# Nanobody edits against a WYL domain-containing protein

The target is a WYL domain-containing protein from Bacillales, possibly a single domain of it.

Target sequence: MIRQLEHYRRRGCRVEVIYLDRHGRFSQREVVILSIRGGRVRVYCYAKDGIRELIAENILAIMPAKGIAS

Starting nanobody: EVQLVESGGGLVQPGGSLRLSCVGSGRTLHDYPIGWYRQAPGQEPEFLARIFRSGFTNYADSVKGRFTISRDLAKSTVYLQMDYLKPEDTAVYYCNAQSSHGTSDAWGQGTQVTVSS

Predicted starting complex, target first:
Amino acid sequence: MIRQLEHYRRRGCRVEVIYLDRHGRFSQREVVILSIRGGRVRVYCYAKDGIRELIAENILAIMPAKGIAS
Amino acid sequence: EVQLVESGGGLVQPGGSLRLSCVGSGRTLHDYPIGWYRQAPGQEPEFLARIFRSGFTNYADSVKGRFTISRDLAKSTVYLQMDYLKPEDTAVYYCNAQSSHGTSDAWGQGTQVTVSS
Repeated sequence: MIRQLEHYRRRGCRVEVIYLDRHGRFSQREVVILSIRGGRVRVYCYAKDGIRELIAENILAIMPAKGIAS
Repeated sequence: EVQLVESGGGLVQPGGSLRLSCVGSGRTLHDYPIGWYRQAPGQEPEFLARIFRSGFTNYADSVKGRFTISRDLAKSTVYLQMDYLKPEDTAVYYCNAQSSHGTSDAWGQGTQVTVSS
């Protein structure tokens, strides 16, 4: 997972992540990966129009977001 | 309709500086994160910098400390200040409006930057 996060961070592209929150619920979020430090991932979250910090271990899946320019 | 037009490219000597401009139509700069990419012949496009709607900025490692993204919302313009230019910075530079769900990103036509002695 960390290698995938670093790959998308370097490309600056919009991605979709499946995230496990502290209540055990899944969410799908559109984000841009900004930085990765010590198991923490700083992202720009499109839904919130703001910066969020995610726990890398709770990112269950990551994929390119629909609408990425070819 | 999202439209972006880049300008400010040209020929510059190594160590020199250029400032690129990206003018967006209508409310584009208010509605979309705006980024800069570059592409040299035979290479994949490379992300350089993005300014988000909130004003937060993100930079690629390769240009951190040399390039600065900024904007003037009143002029509907995003800037890329490029300092300490190297021959490796030679490329076509593109402005990008990062699309939301259901649409493709918008791209400008590109502006050529050539760094050569």

The site combines a basic stretch of the target (R9, R10, R11, R14), a hydrophobic and aromatic patch (V32, L34, Y44, Y46, I51) and the acidic E30 and D49. Residues are numbered sequentially along each chain, not by an antibody scheme.

All structures and outcomes here are computational predictions, not measurements. Each variant is made from, and compared with, the best design so far, called the template. Edits always refer to the binder.

## 1. P33E

P33 in CDR1 only grazes target Y46. The variant ranks better and becomes the template. E33 forms a salt bridge with target R14 and both hydrogen-bonds to and packs against Y46. Pairing the arginine's charge probably outweighs the loss of binder Q98's hydrogen bond to Y46.

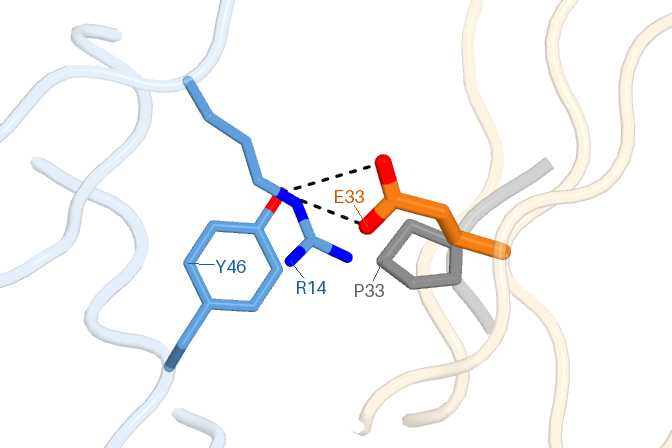
P33E beside target R14 and Y46, with the old side chain gray, the new one orange and target residues blue. The close-ups each come from a single predicted structure, whose polar contacts are dashed; the text goes by what most predictions agree on, which may be fewer bonds.

## 2. D105P

D105 in CDR3 makes marginal contact with target A69. The score is essentially unchanged, and the template stays. Proline finds no stable partner, and there was apparently little to lose.

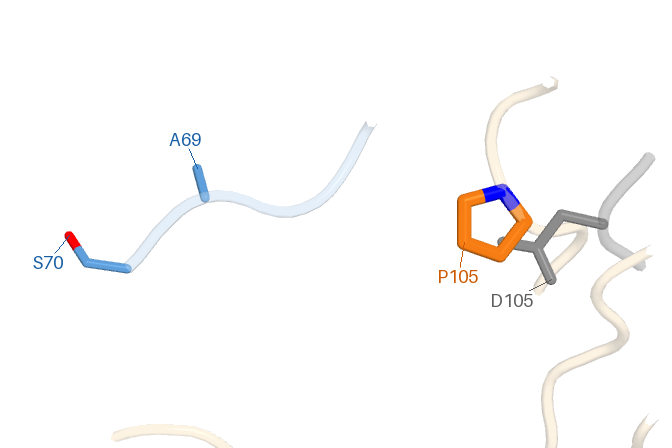
D105P near target A69 and S70.

## 3. F52V

F52 in CDR2 lies against target V32, L34, Y44 and Y46. This variant scores below the template. Valine keeps only the tyrosines, the pose shifts, and binder R53 loses its salt bridge to target D49, although new contacts form with D49 and R10. Valine seems too small to span the patch.

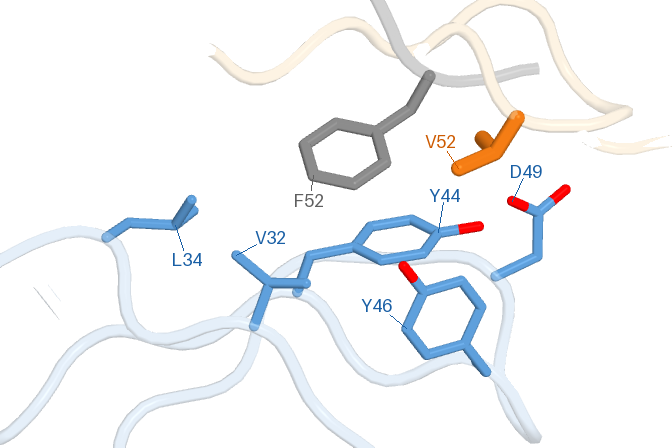
F52V with target V32, L34, Y44, Y46 and D49.

## 4. Q98Y

In the template, Q98 in CDR3 just brushes target R14. The variant ranks far better, and the edit is kept. Y98 packs against target R14, E30 and Y46 and hydrogen-bonds to E30, while binder R50 and S100 gain packing. Tyrosine likely suits this spot because its ring offers a broad face to the arginine and its hydroxyl reaches the carboxylate.

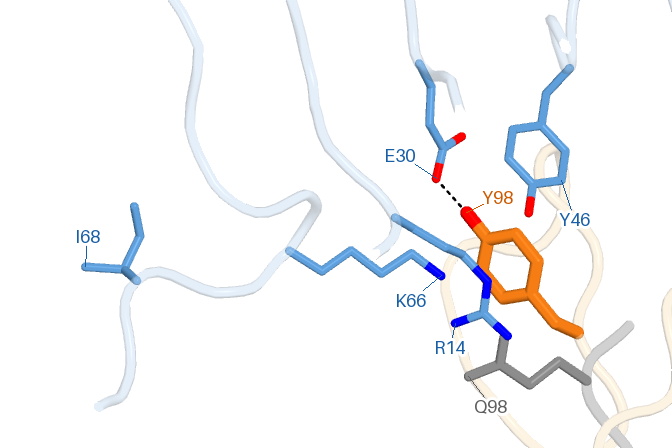
Q98Y among target R14, E30, Y46, K66 and I68.

## 5. E33D

E33 pairs with target R14 and engages Y46. With aspartate, the design scores far below the template. The Y46 contacts survive, but the salt bridge disappears, as does binder R50's packing on target V32. The charge is the same, so being one methylene shorter is the probable cause.

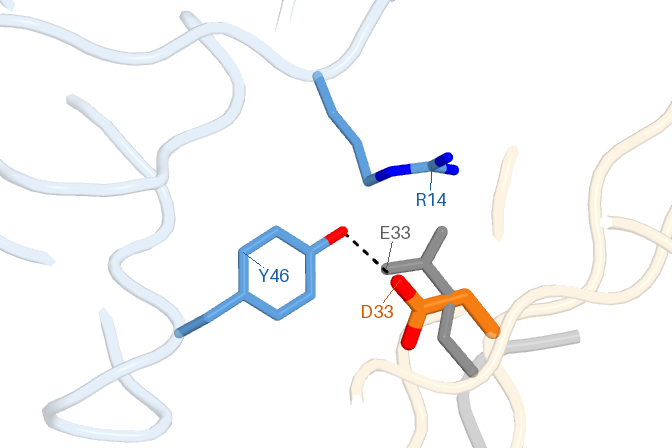
E33D beside target R14 and Y46.

## 6. E33D+F52Y

E33 links target R14 and Y46, and F52 covers V32, L34 and both tyrosines. The pair ranks far worse. D33 again misses R14, and Y52 packs only against Y44. E33D alone causes a large drop, so the tyrosine's effect is unclear, beyond failing to rescue it.

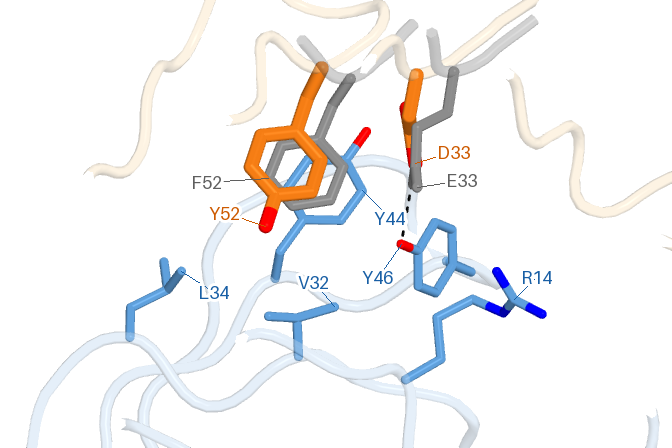
E33D+F52Y with target R14, V32, L34, Y44 and Y46.

## 7. S54Q+Y98M

S54 in CDR2 skims target Y44 and D49, while Y98 engages R14, E30 and Y46. The result falls far below the template. Q54 packs against and hydrogen-bonds to D49, but M98 retains only R14. The pose moves and binder E33 loses its salt bridge. The missing tyrosine is a plausible cause, though the edits are not separated.

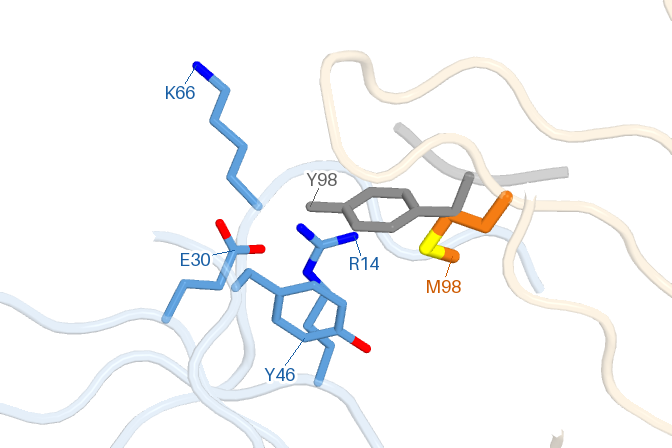
Y98M with target R14, E30, Y46 and K66.

## 8. F52G

F52 rests on target V32, L34, Y44 and Y46. The glycine variant ranks worse. Position 52 now has no lasting contact with the target, which presumably leaves part of the hydrophobic patch uncovered.

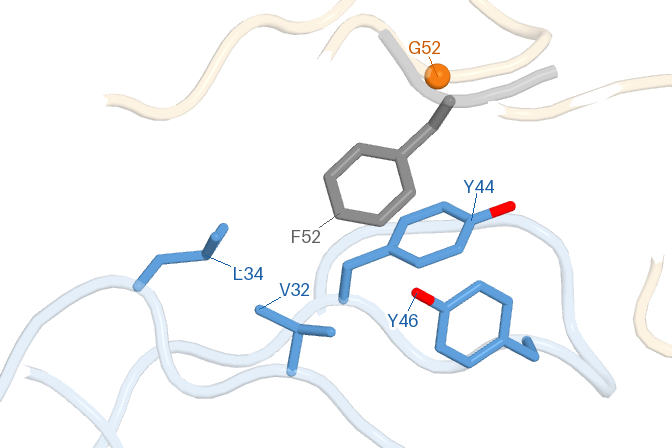
F52G facing target V32, L34, Y44 and Y46.

## 9. E33A+T103G

E33 holds target R14 and Y46, whereas T103 in CDR3 has no stable partner. Together the edits score far below the template. A33 merely grazes Y46, G103 grazes R14, and the pose shifts. Loss of the salt bridge would fit the E33D result, but added flexibility from glycine may contribute.

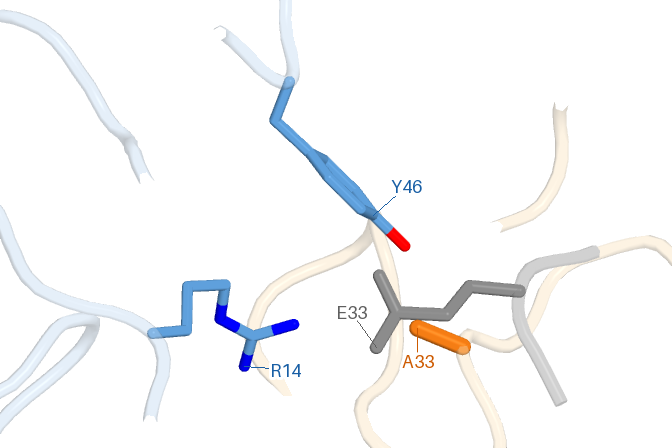
E33A beside target R14 and Y46.

## 10. R50V

R50 in CDR2 hydrogen-bonds to the backbone of target G12 and packs against V32, but sits near the like charge of R14. The variant ranks worse. Valine makes no lasting contact, and binder S100 loses its packing on target Y46. The arginine's contacts appear to be worth more than any repulsion costs.

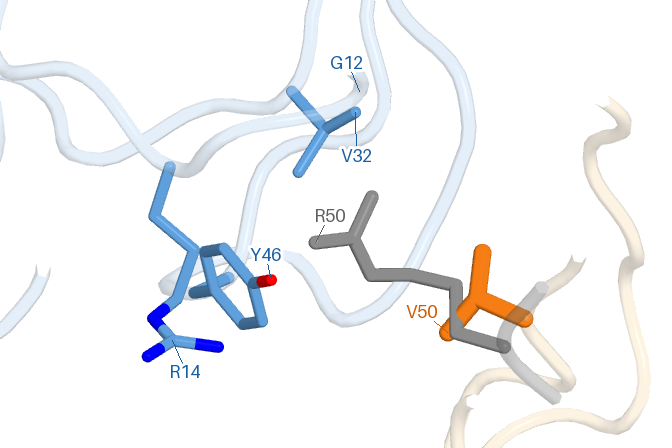
R50V with target G12, R14, V32 and Y46.

## 11. S54N+S100Y

S54 lies at the margin of target Y44 and D49, and S100 in CDR3 packs against Y46. This pair scores above the template and replaces it. N54 packs against D49 and forms hydrogen bonds with it involving the backbone of each residue. Y100 packs against both target tyrosines and hydrogen-bonds to Y44, and binder R53 gains packing on D49. Both larger side chains plausibly fill out the interface, and neither can be credited alone.

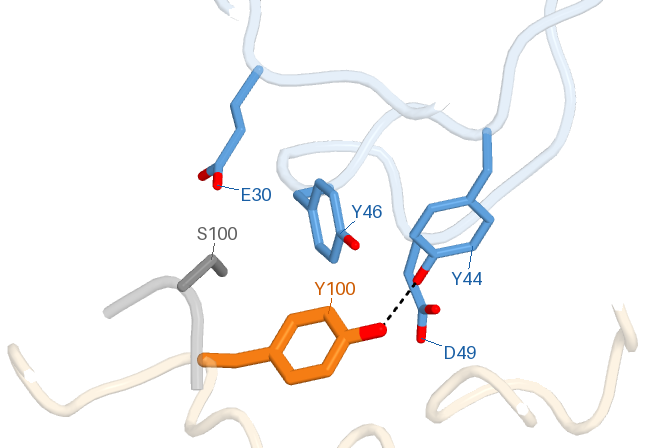
S100Y with target E30, Y44, Y46 and D49.

## 12. R53L+Y100V

R53 in CDR2 forms a salt bridge with target D49, and Y100 lies against Y44 and Y46. The variant ranks worse. L53 barely reaches Y44 and D49, and V100 has no stable contact. Losing the charge pair, the aromatic packing or both could explain the drop.

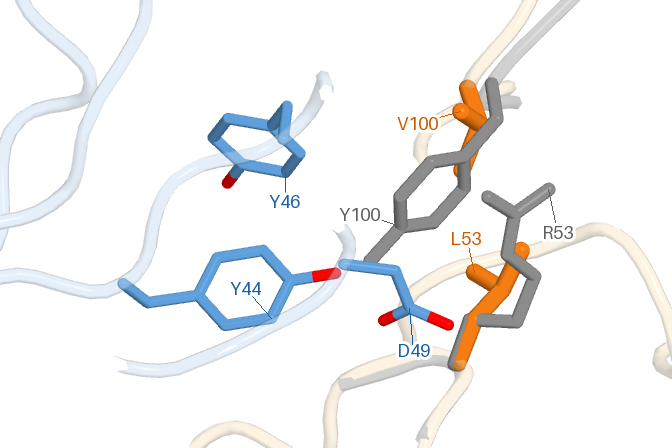
R53L+Y100V near target Y44, Y46 and D49.

## 13. Y98I

Y98 packs against target R14 and Y46 and hydrogen-bonds to E30. Isoleucine ranks far worse. It only brushes R14, the pose shifts, and binder N54 loses contacts with target D49. Together with the methionine variant, this suggests that hydrophobic bulk cannot replace the ring and hydroxyl.

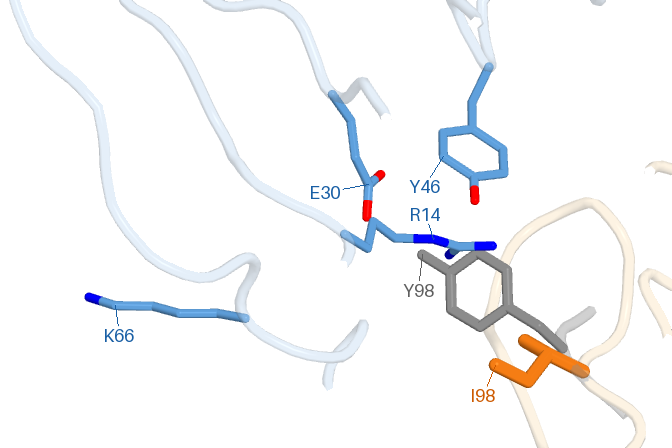
Y98I with target R14, E30, Y46 and K66.

## 14. F52W

F52 spans target V32, L34, Y44 and Y46. Tryptophan scores below the template. W52 keeps all four partners and adds a hydrogen bond to Y46, while binder N54 loses a backbone hydrogen bond to target D49. The contacts do not clearly explain the drop, though the larger ring may disturb CDR2.

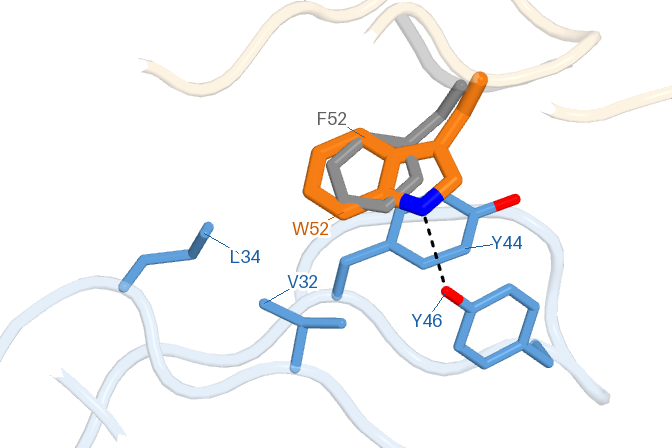
W52, from the edit F52W, against target V32, L34, Y44 and Y46.

## 15. R53H+D105Y

R53 pairs with target D49, and in the current template D105 forms a salt bridge with target R14. The combination ranks far worse. H53 packs against and hydrogen-bonds to D49 without a salt bridge, Y105 has no stable partner, and binder E33 also loses its bridge to R14. Three lost charge pairs probably explain the decline, which cannot be assigned to either edit. The neutral D105P result came before this contact with R14 appeared.

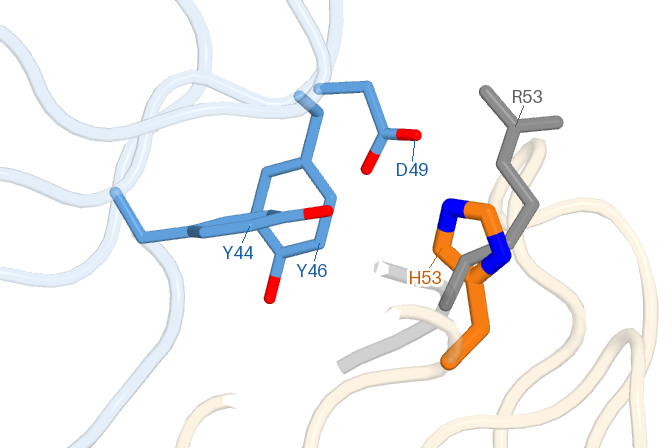
R53H near target Y44, Y46 and D49.

## 16. S99E

S99 in CDR3 has no lasting target contact in the template. The variant ranks about level, so the edit is not kept. E99 also finds no partner, and binder Y100 trades target Y44 for E30 and A47, apparently an even exchange.

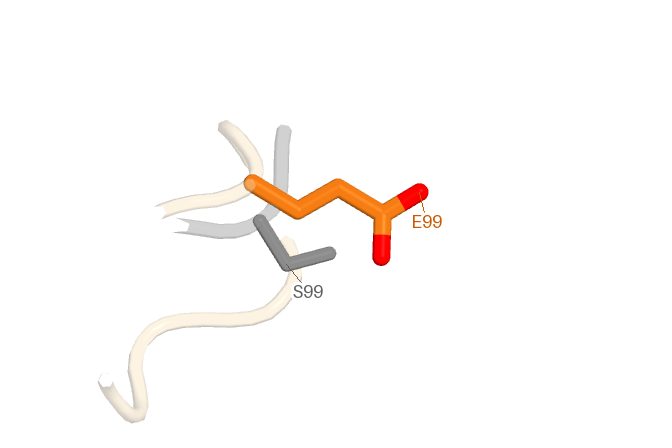
S99E, with no target residue close enough to be drawn.

## The best design and what the target favors

The best design is variant 11, carrying P33E+S54N+Q98Y+S100Y. It ranks far better than the starting nanobody, and its interface is predicted with confidence.

Final sequence: EVQLVESGGGLVQPGGSLRLSCVGSGRTLHDYEIGWYRQAPGQEPEFLARIFRNGFTNYADSVKGRFTISRDLAKSTVYLQMDYLKPEDTAVYYCNAYSYHGTSDAWGQGTQVTVSS

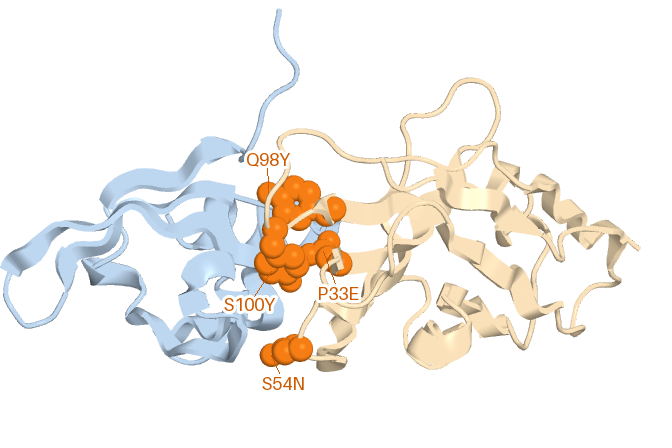
The final complex, with the target pale blue, the binder pale orange and side chains that differ from the start as orange spheres.

The predictions favor a binder that surrounds target R14 and Y46. Position 33 needs an acid long enough to reach the arginine, meaning glutamate over aspartate. Position 98 favors tyrosine, which packs against both residues and hydrogen-bonds to target E30. Binder N96 and D105 add polar contacts to R14.

On the target's hydrophobic patch, phenylalanine is the best residue tried at binder position 52, with F56 and N58 alongside. Arginine is preferred to valine at position 50, where it reaches target G12 and V32. Binder R53 and N54 at target D49, and Y100 on the two target tyrosines, are also favored, though only on evidence from paired edits. Framework F47 and D61 contact the target's basic stretch but were not varied.

The models argue against shortening or removing the acid at 33, placing aliphatic residues at 98, shrinking or enlarging the side chain at 52, and giving up the salt bridges to target R14 and D49.